Interviewer: The starting design is an antibody Fv against a peptidyl-prolyl cis-trans isomerase.

Target: MSQVKANDTVKVHYTGKLKANGQVFDTSAEREPLEAQLGQGALIPGFEKGLVDMKVNEKKTIEIPKEEAYGEVMKELFHKVPKDQLPGEIKPEVGMGLMAQNPDGTERQLRVAQVEDDHIIVDANHPLAGQDLVFELEVVGIN

Starting Fv: VH: QITLKESGPTLVKPTQTLTLTCTVSGFDLSPAKIHWIRQPPGKALEWLGVIYFDDYALYNAAFMSRLTITKDNSKNQVVLTMNNMDPVDTATYYCARSYELEPYFDYWGQGTLVTVSS VL: DIQMTQSPSSLSASVGDRVTITCKASQDIRRRLAWYQQKPGKAPKLLIYDASYRFTGVPDRFSGSGYGTDFTFTISSLQPEDIATYFCQQYYSYPYTFGQGTKLEIK

Predicted starting complex, target first:
């Protein structure tokens, strides 16, 4: 019986949850299965690893540690920004999203993590950083 | 059946605040990402921002001083607020759905034309 | 911002023709590219995602290819109902950006 191997193209149904509280952050339920080639760096490492050796019609629940998902919350990705350096008439609030330009000209997303009297703390981590994940998987096809 | 529908005023005066509501049905709003995109007449589409499963919102820098996106899962609604409207903001406004692992826009609302004029 | 440059801006073809549209990204976007069809007065419809995968219900005559910066969208045999404007879109990084569109007409 064929099993998923590295670099295969698979069709998979999934539901992704935060391990900490069970909140669903993504699901293919009520949609066509995800079709993706493994080994292309397009999916988080733990998701790809969890698919290897699965058979068609196999269902599996996996836990993905943050190191194999979106990573640790990195303290160096929090930055202090003086309020007088904020564009225009922005009134920052915790949870507000901001776009910033990296030194190489590329753009990245930030979140306001704290608002202080004369500055804000922004967070450049991925929104799912620091989260261990649980995925419910079902392989429906292997090419 | 999956639907997204934009509603709100079709005519806004300069300096006023626009509020648009995206009402969804046929899927669970909670884990989905909802984006706002606009298309000025005869011009390319412009991405405005997105709201995540946990109500974290991210905005295009060109618009972020004027935008707020909020979500109410119990009402199946995502709301766009855009302050200080100007005639150049005349466009058809769309909401669209994506997911974390599938970030392309699989379903769009039909759009609502918002005209900004005196 | 990643600039998406689409070519040609318009084209005219006969039913049954092979049609090719290209899209060039200003930087490497891997395969994070989608193609949409937009008919007058309608919302865009997703045709192709991840550069080459057809979305559910999309006819086999639509295809896409490419990786990195250069992408191609093809209609293998043009049908009358394919009259529309076609857009590419990158979703590699925010802000997501779109090509200016290709208006396809039947001659």
């Amino acid at each position: 019986m064929s099993q998923v191997k590295a670099n295969d193209t698979v069709k998979v149904h999934y539901t992704g949850k935060l391990k900490a509280n069970g909140q669903v952050f993504d699901t293919s339920a009520e949609r066509e299965p995800l079709e993706a080639q493994l080994g292309q760096g397009a999916l988080i490492p733990g998701f790809e690893k969890g698919l290897v050796d699965m058979k068609v019609n196999e269902k599996k629940t996996i836990e993905i540690p943050k190191e194999e998902a979106y990573g640790e919350v990195m303290k160096e990705l929090f930055h202090k920004v003086p309020k007088d350096q904020l564009p225009g008439e922005i009134k920052p609030e915790v949870g507000m999203g901001l776009m910033a330009q990296n030194p190489d000209g590329t753009e990245r997303q930030l979140r306001v993590a704290q608002v202080e009297d004369d500055h804000i703390i922004v967070d450049a981590n991925h929104p799912l950083a620091g989260q261990d994940l649980v995925f419910e998987l079902e392989v429906v096809g292997i090419n | 059946q999956i639907t997204l529908k934009e509603s709100g005023p079709t005519l806004v005066k300069p300096t006023q605040t626009l509020t648009l509501t995206c009402t969804v049905s046929g899927f669970d709003l909670s884990p989905a990402k909802i984006h706002w995109i606009r298309q000025p007449p005869g011009k390319a589409l412009e991405w405005l921002g997105v709201i995540y499963f946990d109500d974290y919102a991210l905005y295009n820098a060109a618009f972020m001083s004027r935008l707020t996106i909020t979500k109410d899962n119990s009402k199946n609604q995502v709301v766009l607020t855009m302050n200080n409207m100007d005639p150049v903001d005349t466009a058809t406004y769309y909401c669209a759905r994506s997911y974390e692992l599938e970030p392309y826009f699989d379903y769009w609302g039909q759009g609502t034309l918002v005209t900004v004029s005196s | 911002d990643i600039q998406m440059t689409q070519s040609p801006s318009s084209l005219s073809a006969s039913v049954g023709d092979r049609v090719t549209i290209t899209c060039k990204a200003s930087q490497d976007i891997r395969r994070r590219l989608a193609w949409y069809q937009q008919k007058p007065g309608k919302a865009p419809k997703l045709l192709i995602y991840d550069a080459s995968y057809r979305f559910t219900g999309v006819p086999d005559r639509f295809s896409g290819s490419g990786y990195g910066t250069d992408f191609t969208f093809t209609i293998s045999s043009l049908q009358p109902e394919d009259i529309a404007t076609y857009f590419c879109q990158q979703y590699y990084s925010y802000p997501y950006t779109f090509g200016q569109g290709t208006k396809l007409e039947i001659k």

How does it sit?

Designer: The heavy chain (HC) makes most of the contacts. Its CDR-H3 lies against target Tyr14, Asp26 and Arg31, while CDR-H2 reaches the target strands carrying Gly97 and Gln109. The light chain (LC) touches target Glu32, Glu35 and Met99, among others. Numbering is sequential along each chain. All structures and binding effects here are computed, not measured, and may be mistaken.

Interviewer: With that as the template, what does HC L58I do?

Designer: Predicted affinity is about unchanged. In CDR-H2, leucine rests against target Gly97, Met99 and Gln109, whereas isoleucine only grazes Gln109. That packing seems dispensable here, but with nothing gained, the template keeps leucine.

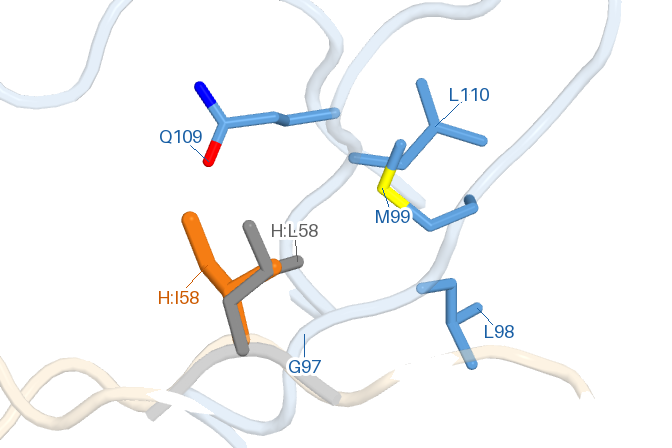
HC L58I is shown near target Gly97, Met99 and Gln109, with the old side chain gray, the new one orange and target residues blue. Throughout, dashed lines are the polar contacts of just the one model drawn; a bond that most other predictions lack is treated as absent in the text.

Interviewer: And HC E102Q, in CDR-H3?

Designer: This mutant scores above the template and replaces it. Glutamate has a salt bridge to target Arg31 and a hydrogen bond to target Tyr14. Glutamine gives up both, stays against target Leu34 and makes a backbone hydrogen bond with Arg31. Nearby, HC Arg97 and Tyr104 gain backbone hydrogen bonds with target Glu30 and Arg31, respectively. The rearranged network may outweigh the lost charge pair.

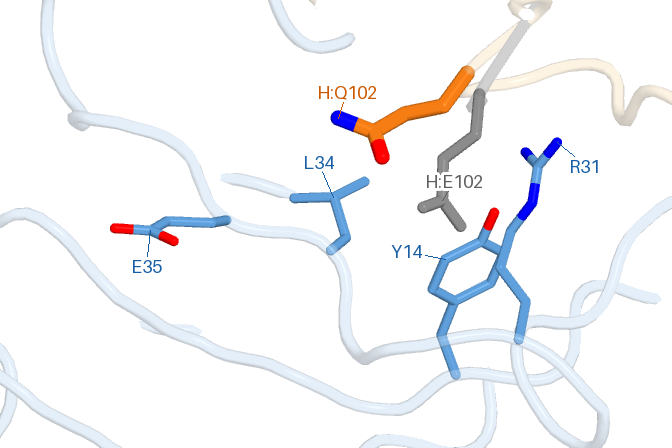
HC E102Q is shown with target Tyr14, Arg31, Leu34 and Glu35.

Interviewer: What about HC D28K together with HC L101R?

Designer: Predicted binding is far weaker. In CDR-H1, the lysine turns a faint contact with target Glu30 into a backbone hydrogen bond. In CDR-H3, arginine keeps leucine's contacts with target Tyr14, Asp26 and Phe135, but neighbouring HC Glu100 loses its hydrogen bond to target His126. Putting a charge in that partly aromatic pocket may be costly, though the two mutations cannot be separated.

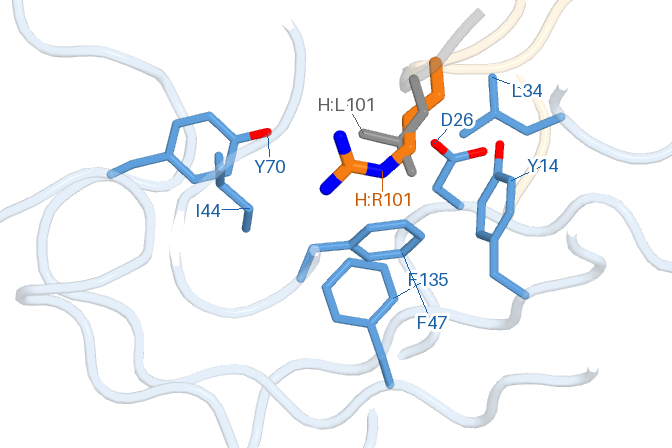
HC L101R is shown among target residues including Tyr14, Asp26 and Phe135.

Interviewer: How does HC Y56D fare?

Designer: Predicted affinity decreases. This CDR-H2 tyrosine lies against target Gly97 and Arg111 and hydrogen-bonds to the backbone of target Leu110. Aspartate instead pairs with target Lys75, and the Fv adopts a different pose. A large ring here probably helps seat the loop.

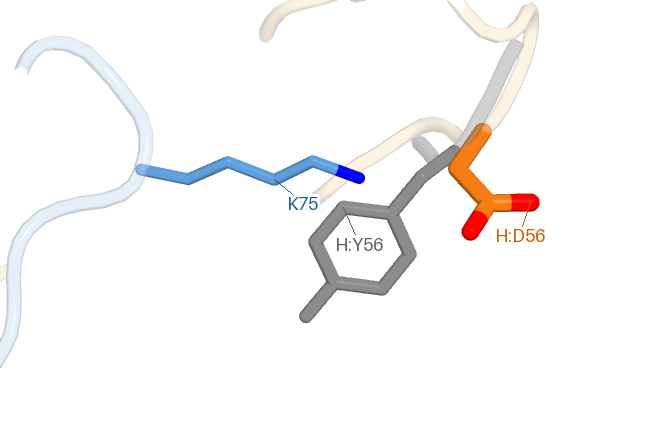
HC Y56D is shown with target Lys75, the old binder laid onto the new pose.

Interviewer: What happens with HC Q102L plus LC P95S?

Designer: The mutant scores far below the template. Leucine contacts target Tyr14 and Leu34, but the backbone hydrogen bonds involving HC residues 97, 102 and 104 disappear. In CDR-L3, serine swaps proline's packing against target Glu107 for a backbone hydrogen bond. Loss of the CDR-H3 network is a plausible cause, as is losing proline's rigidity.

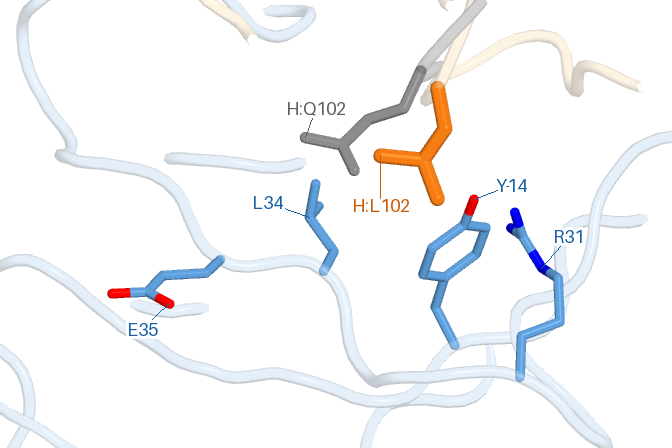
HC Q102L is shown beside target Tyr14, Arg31, Leu34 and Glu35.

Interviewer: And HC A57F?

Designer: Predicted affinity increases, so this becomes the template. Alanine offers just a backbone-to-backbone hydrogen bond with target Gly97. Phenylalanine keeps it, adds another with target Gly95, and lays its ring against target Glu93, Gly95 and Met96. The ring probably covers surface that a methyl group cannot reach, steadying CDR-H2 along the strand.

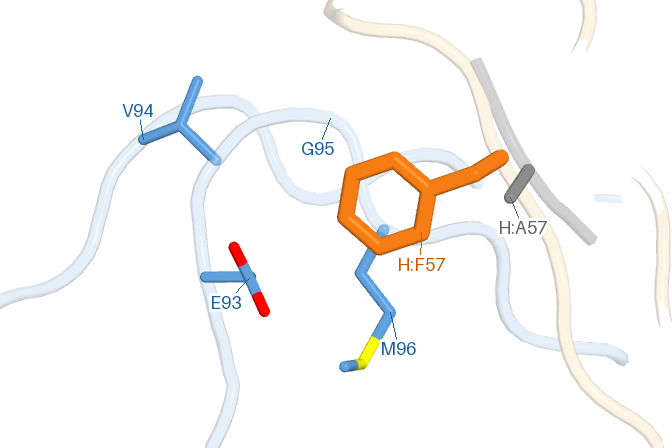
HC A57F is shown with target Glu93, Val94, Gly95 and Met96.

Interviewer: What do HC S98V and HC Y99Q do together?

Designer: Predicted affinity is much lower. In CDR-H3, residue 98 still only brushes target Arg31, and glutamine contacts that arginine as tyrosine does. The contacts don't explain the drop.

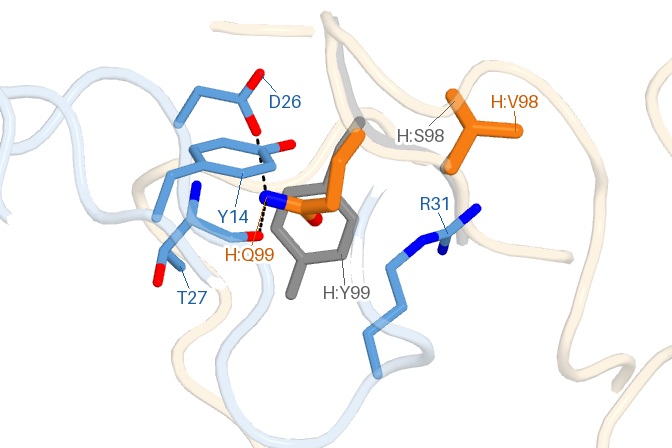
HC S98V and Y99Q are shown near target Tyr14, Asp26, Thr27 and Arg31.

Interviewer: How about HC Y99R with LC Y94I?

Designer: This mutant scores far below the template. The HC tyrosine normally meets target Arg31, and the LC tyrosine meets target Met99 and Gln109. The mutant cannot be placed reliably, so its contacts are unknown. Repulsion between the new arginine and target Arg31 is only a guess.

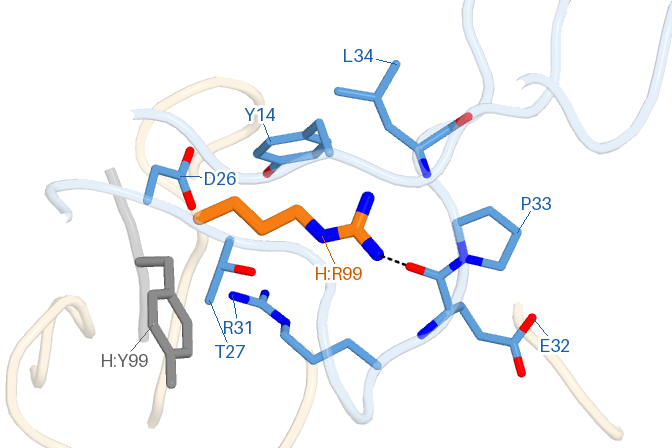
HC Y99R is shown with target residues including Asp26, Thr27 and Arg31.

Interviewer: And LC Y94S alone?

Designer: Predicted binding is weaker. Where the CDR-L3 tyrosine leans on target Met99 and Gln109, serine scarcely reaches target Met99 and Glu107. HC Tyr56 also loses its hydrogen bond to target Gln109. Serine appears too small to fill this space.

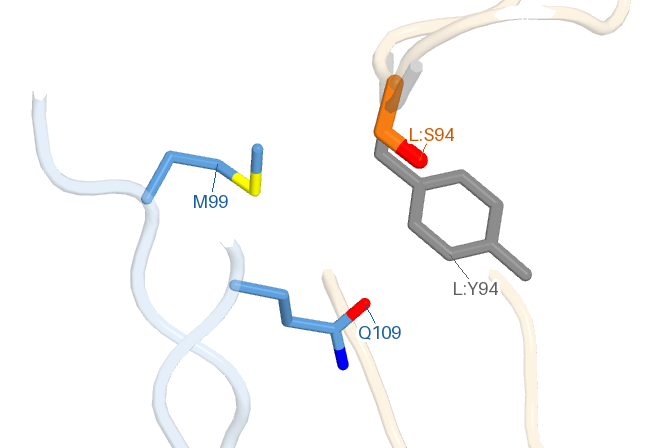
LC Y94S is shown beside target Met99 and Gln109.

Interviewer: What comes of HC S98D plus LC T56K?

Designer: Predicted affinity is lower. Aspartate, like serine, hardly meets target Arg31. In CDR-L2, threonine's hydrogen bonds with target Glu32 give way to simple contact from lysine. Each new charge lies near an opposite one, yet neither forms a salt bridge. The lost hydrogen bonds may matter, though either mutation could be responsible.

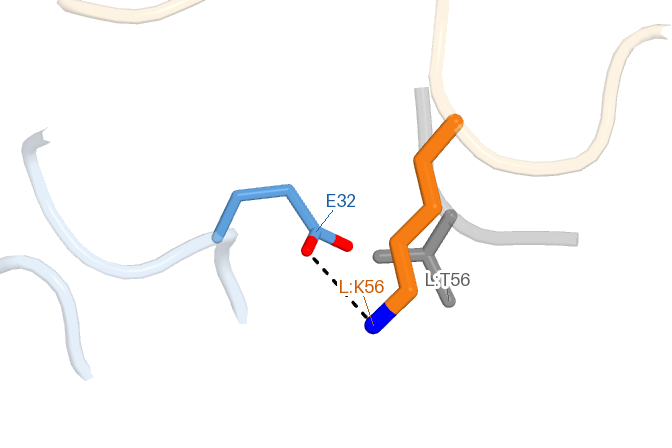
LC T56K is shown with target Glu32.

Interviewer: What does LC Y53F do?

Designer: It scores about level with the template, which stays. Both rings rest against target Glu35 from CDR-L2, suggesting that the hydroxyl contributes little.

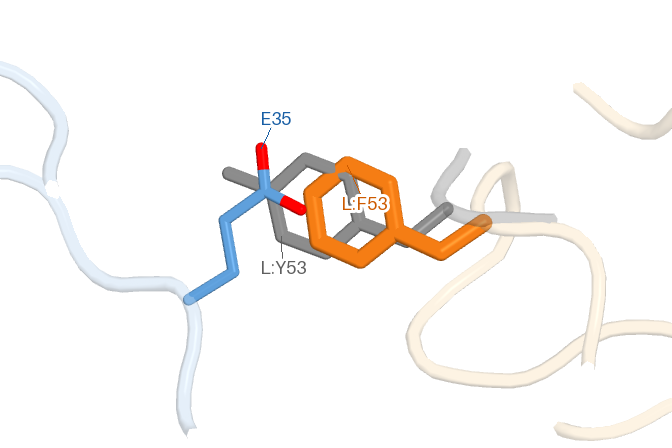
LC Y53F is shown next to target Glu35.

Interviewer: And LC Y53W?

Designer: Predicted binding is essentially unchanged, and the template keeps tyrosine. Tryptophan makes the same contact with target Glu35, so extra ring area apparently adds nothing.

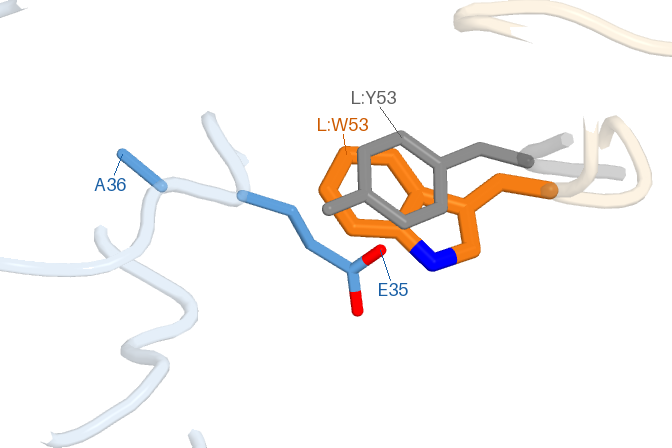
LC Y53W is shown with target Glu35 and Ala36.

Interviewer: What about HC Y56W with LC Y53R?

Designer: Predicted binding is stronger, and both enter the template. Tryptophan loses tyrosine's hydrogen bond to target Gln109 but lies against it, retaining contact with target Arg111 and Pro127. Arginine still touches target Glu35, adding a salt bridge and a hydrogen bond to its backbone. Elsewhere, HC Phe57 gains a backbone hydrogen bond with target Arg111, while LC Tyr94 loses its packing. The broader ring, the charge pair or both could account for the gain.

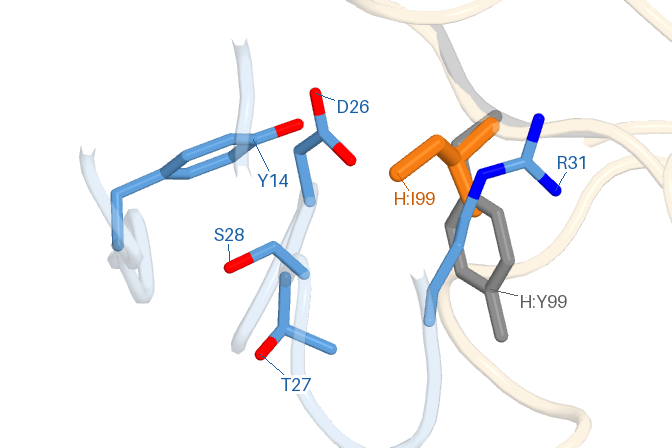
HC Y99I is shown with target Tyr14, Asp26, Thr27 and Arg31.

Interviewer: Before those two enter, how does HC Y99I alone compare with the earlier template?

Designer: Predicted affinity decreases, so it is not kept. Isoleucine still meets target Arg31, and HC Gln102 gains a hydrogen bond to the backbone of target Pro33, so no lost contact explains it. An aromatic face may suit arginine's flat, charged group, which fits the glutamine and arginine mutants too.

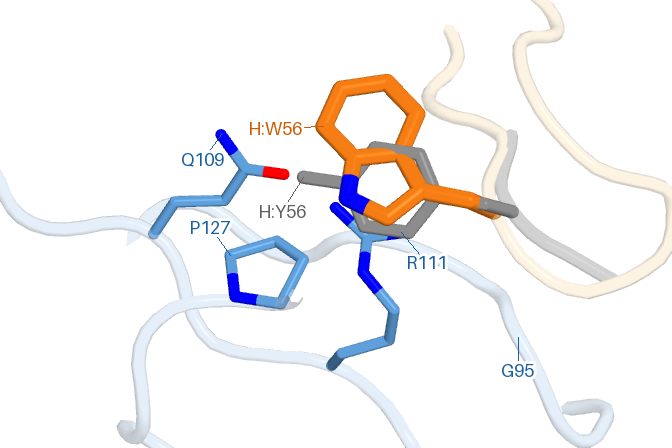
HC Y56W is shown with target Gly95, Gln109, Arg111 and Pro127.

Interviewer: Which design is best overall?

Designer: The one carrying HC Y56W, A57F and E102Q with LC Y53R. It scores far above the start, and its interface is predicted with confidence.

Final Fv: VH: QITLKESGPTLVKPTQTLTLTCTVSGFDLSPAKIHWIRQPPGKALEWLGVIYFDDWFLYNAAFMSRLTITKDNSKNQVVLTMNNMDPVDTATYYCARSYELQPYFDYWGQGTLVTVSS VL: DIQMTQSPSSLSASVGDRVTITCKASQDIRRRLAWYQQKPGKAPKLLIYDASRRFTGVPDRFSGSGYGTDFTFTISSLQPEDIATYFCQQYYSYPYTFGQGTKLEIK

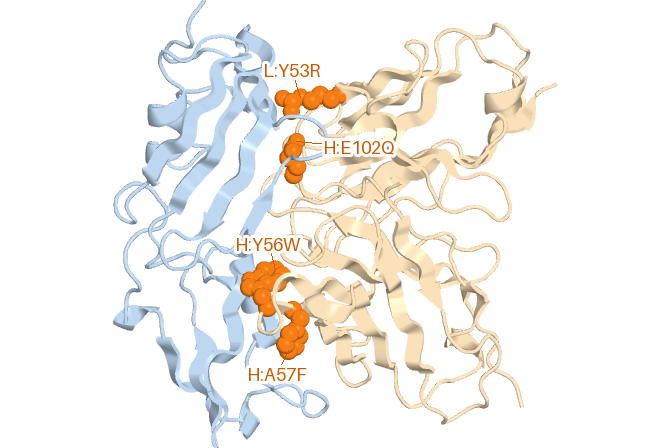
The whole final complex is shown with the target pale blue, the binder pale orange and side chains that differ from the start as orange spheres.

Interviewer: What does this target want from a binder?

Designer: The predictions favor large aromatics at HC 56 and 57, against the target strands around Arg111 and Gly95. In CDR-H3, they favor HC Tyr99 beside target Arg31 and a neutral, polar glutamine at HC 102, with leucine apparently suiting HC 101. Facing target Glu32 and Glu35, they favor hydrogen-bonding LC Thr56 and positive LC Arg53, although that evidence comes from paired mutations. They argue against shrinking HC 56 or LC 94, removing the ring at HC 99, or adding a charge merely because an opposite one lies nearby.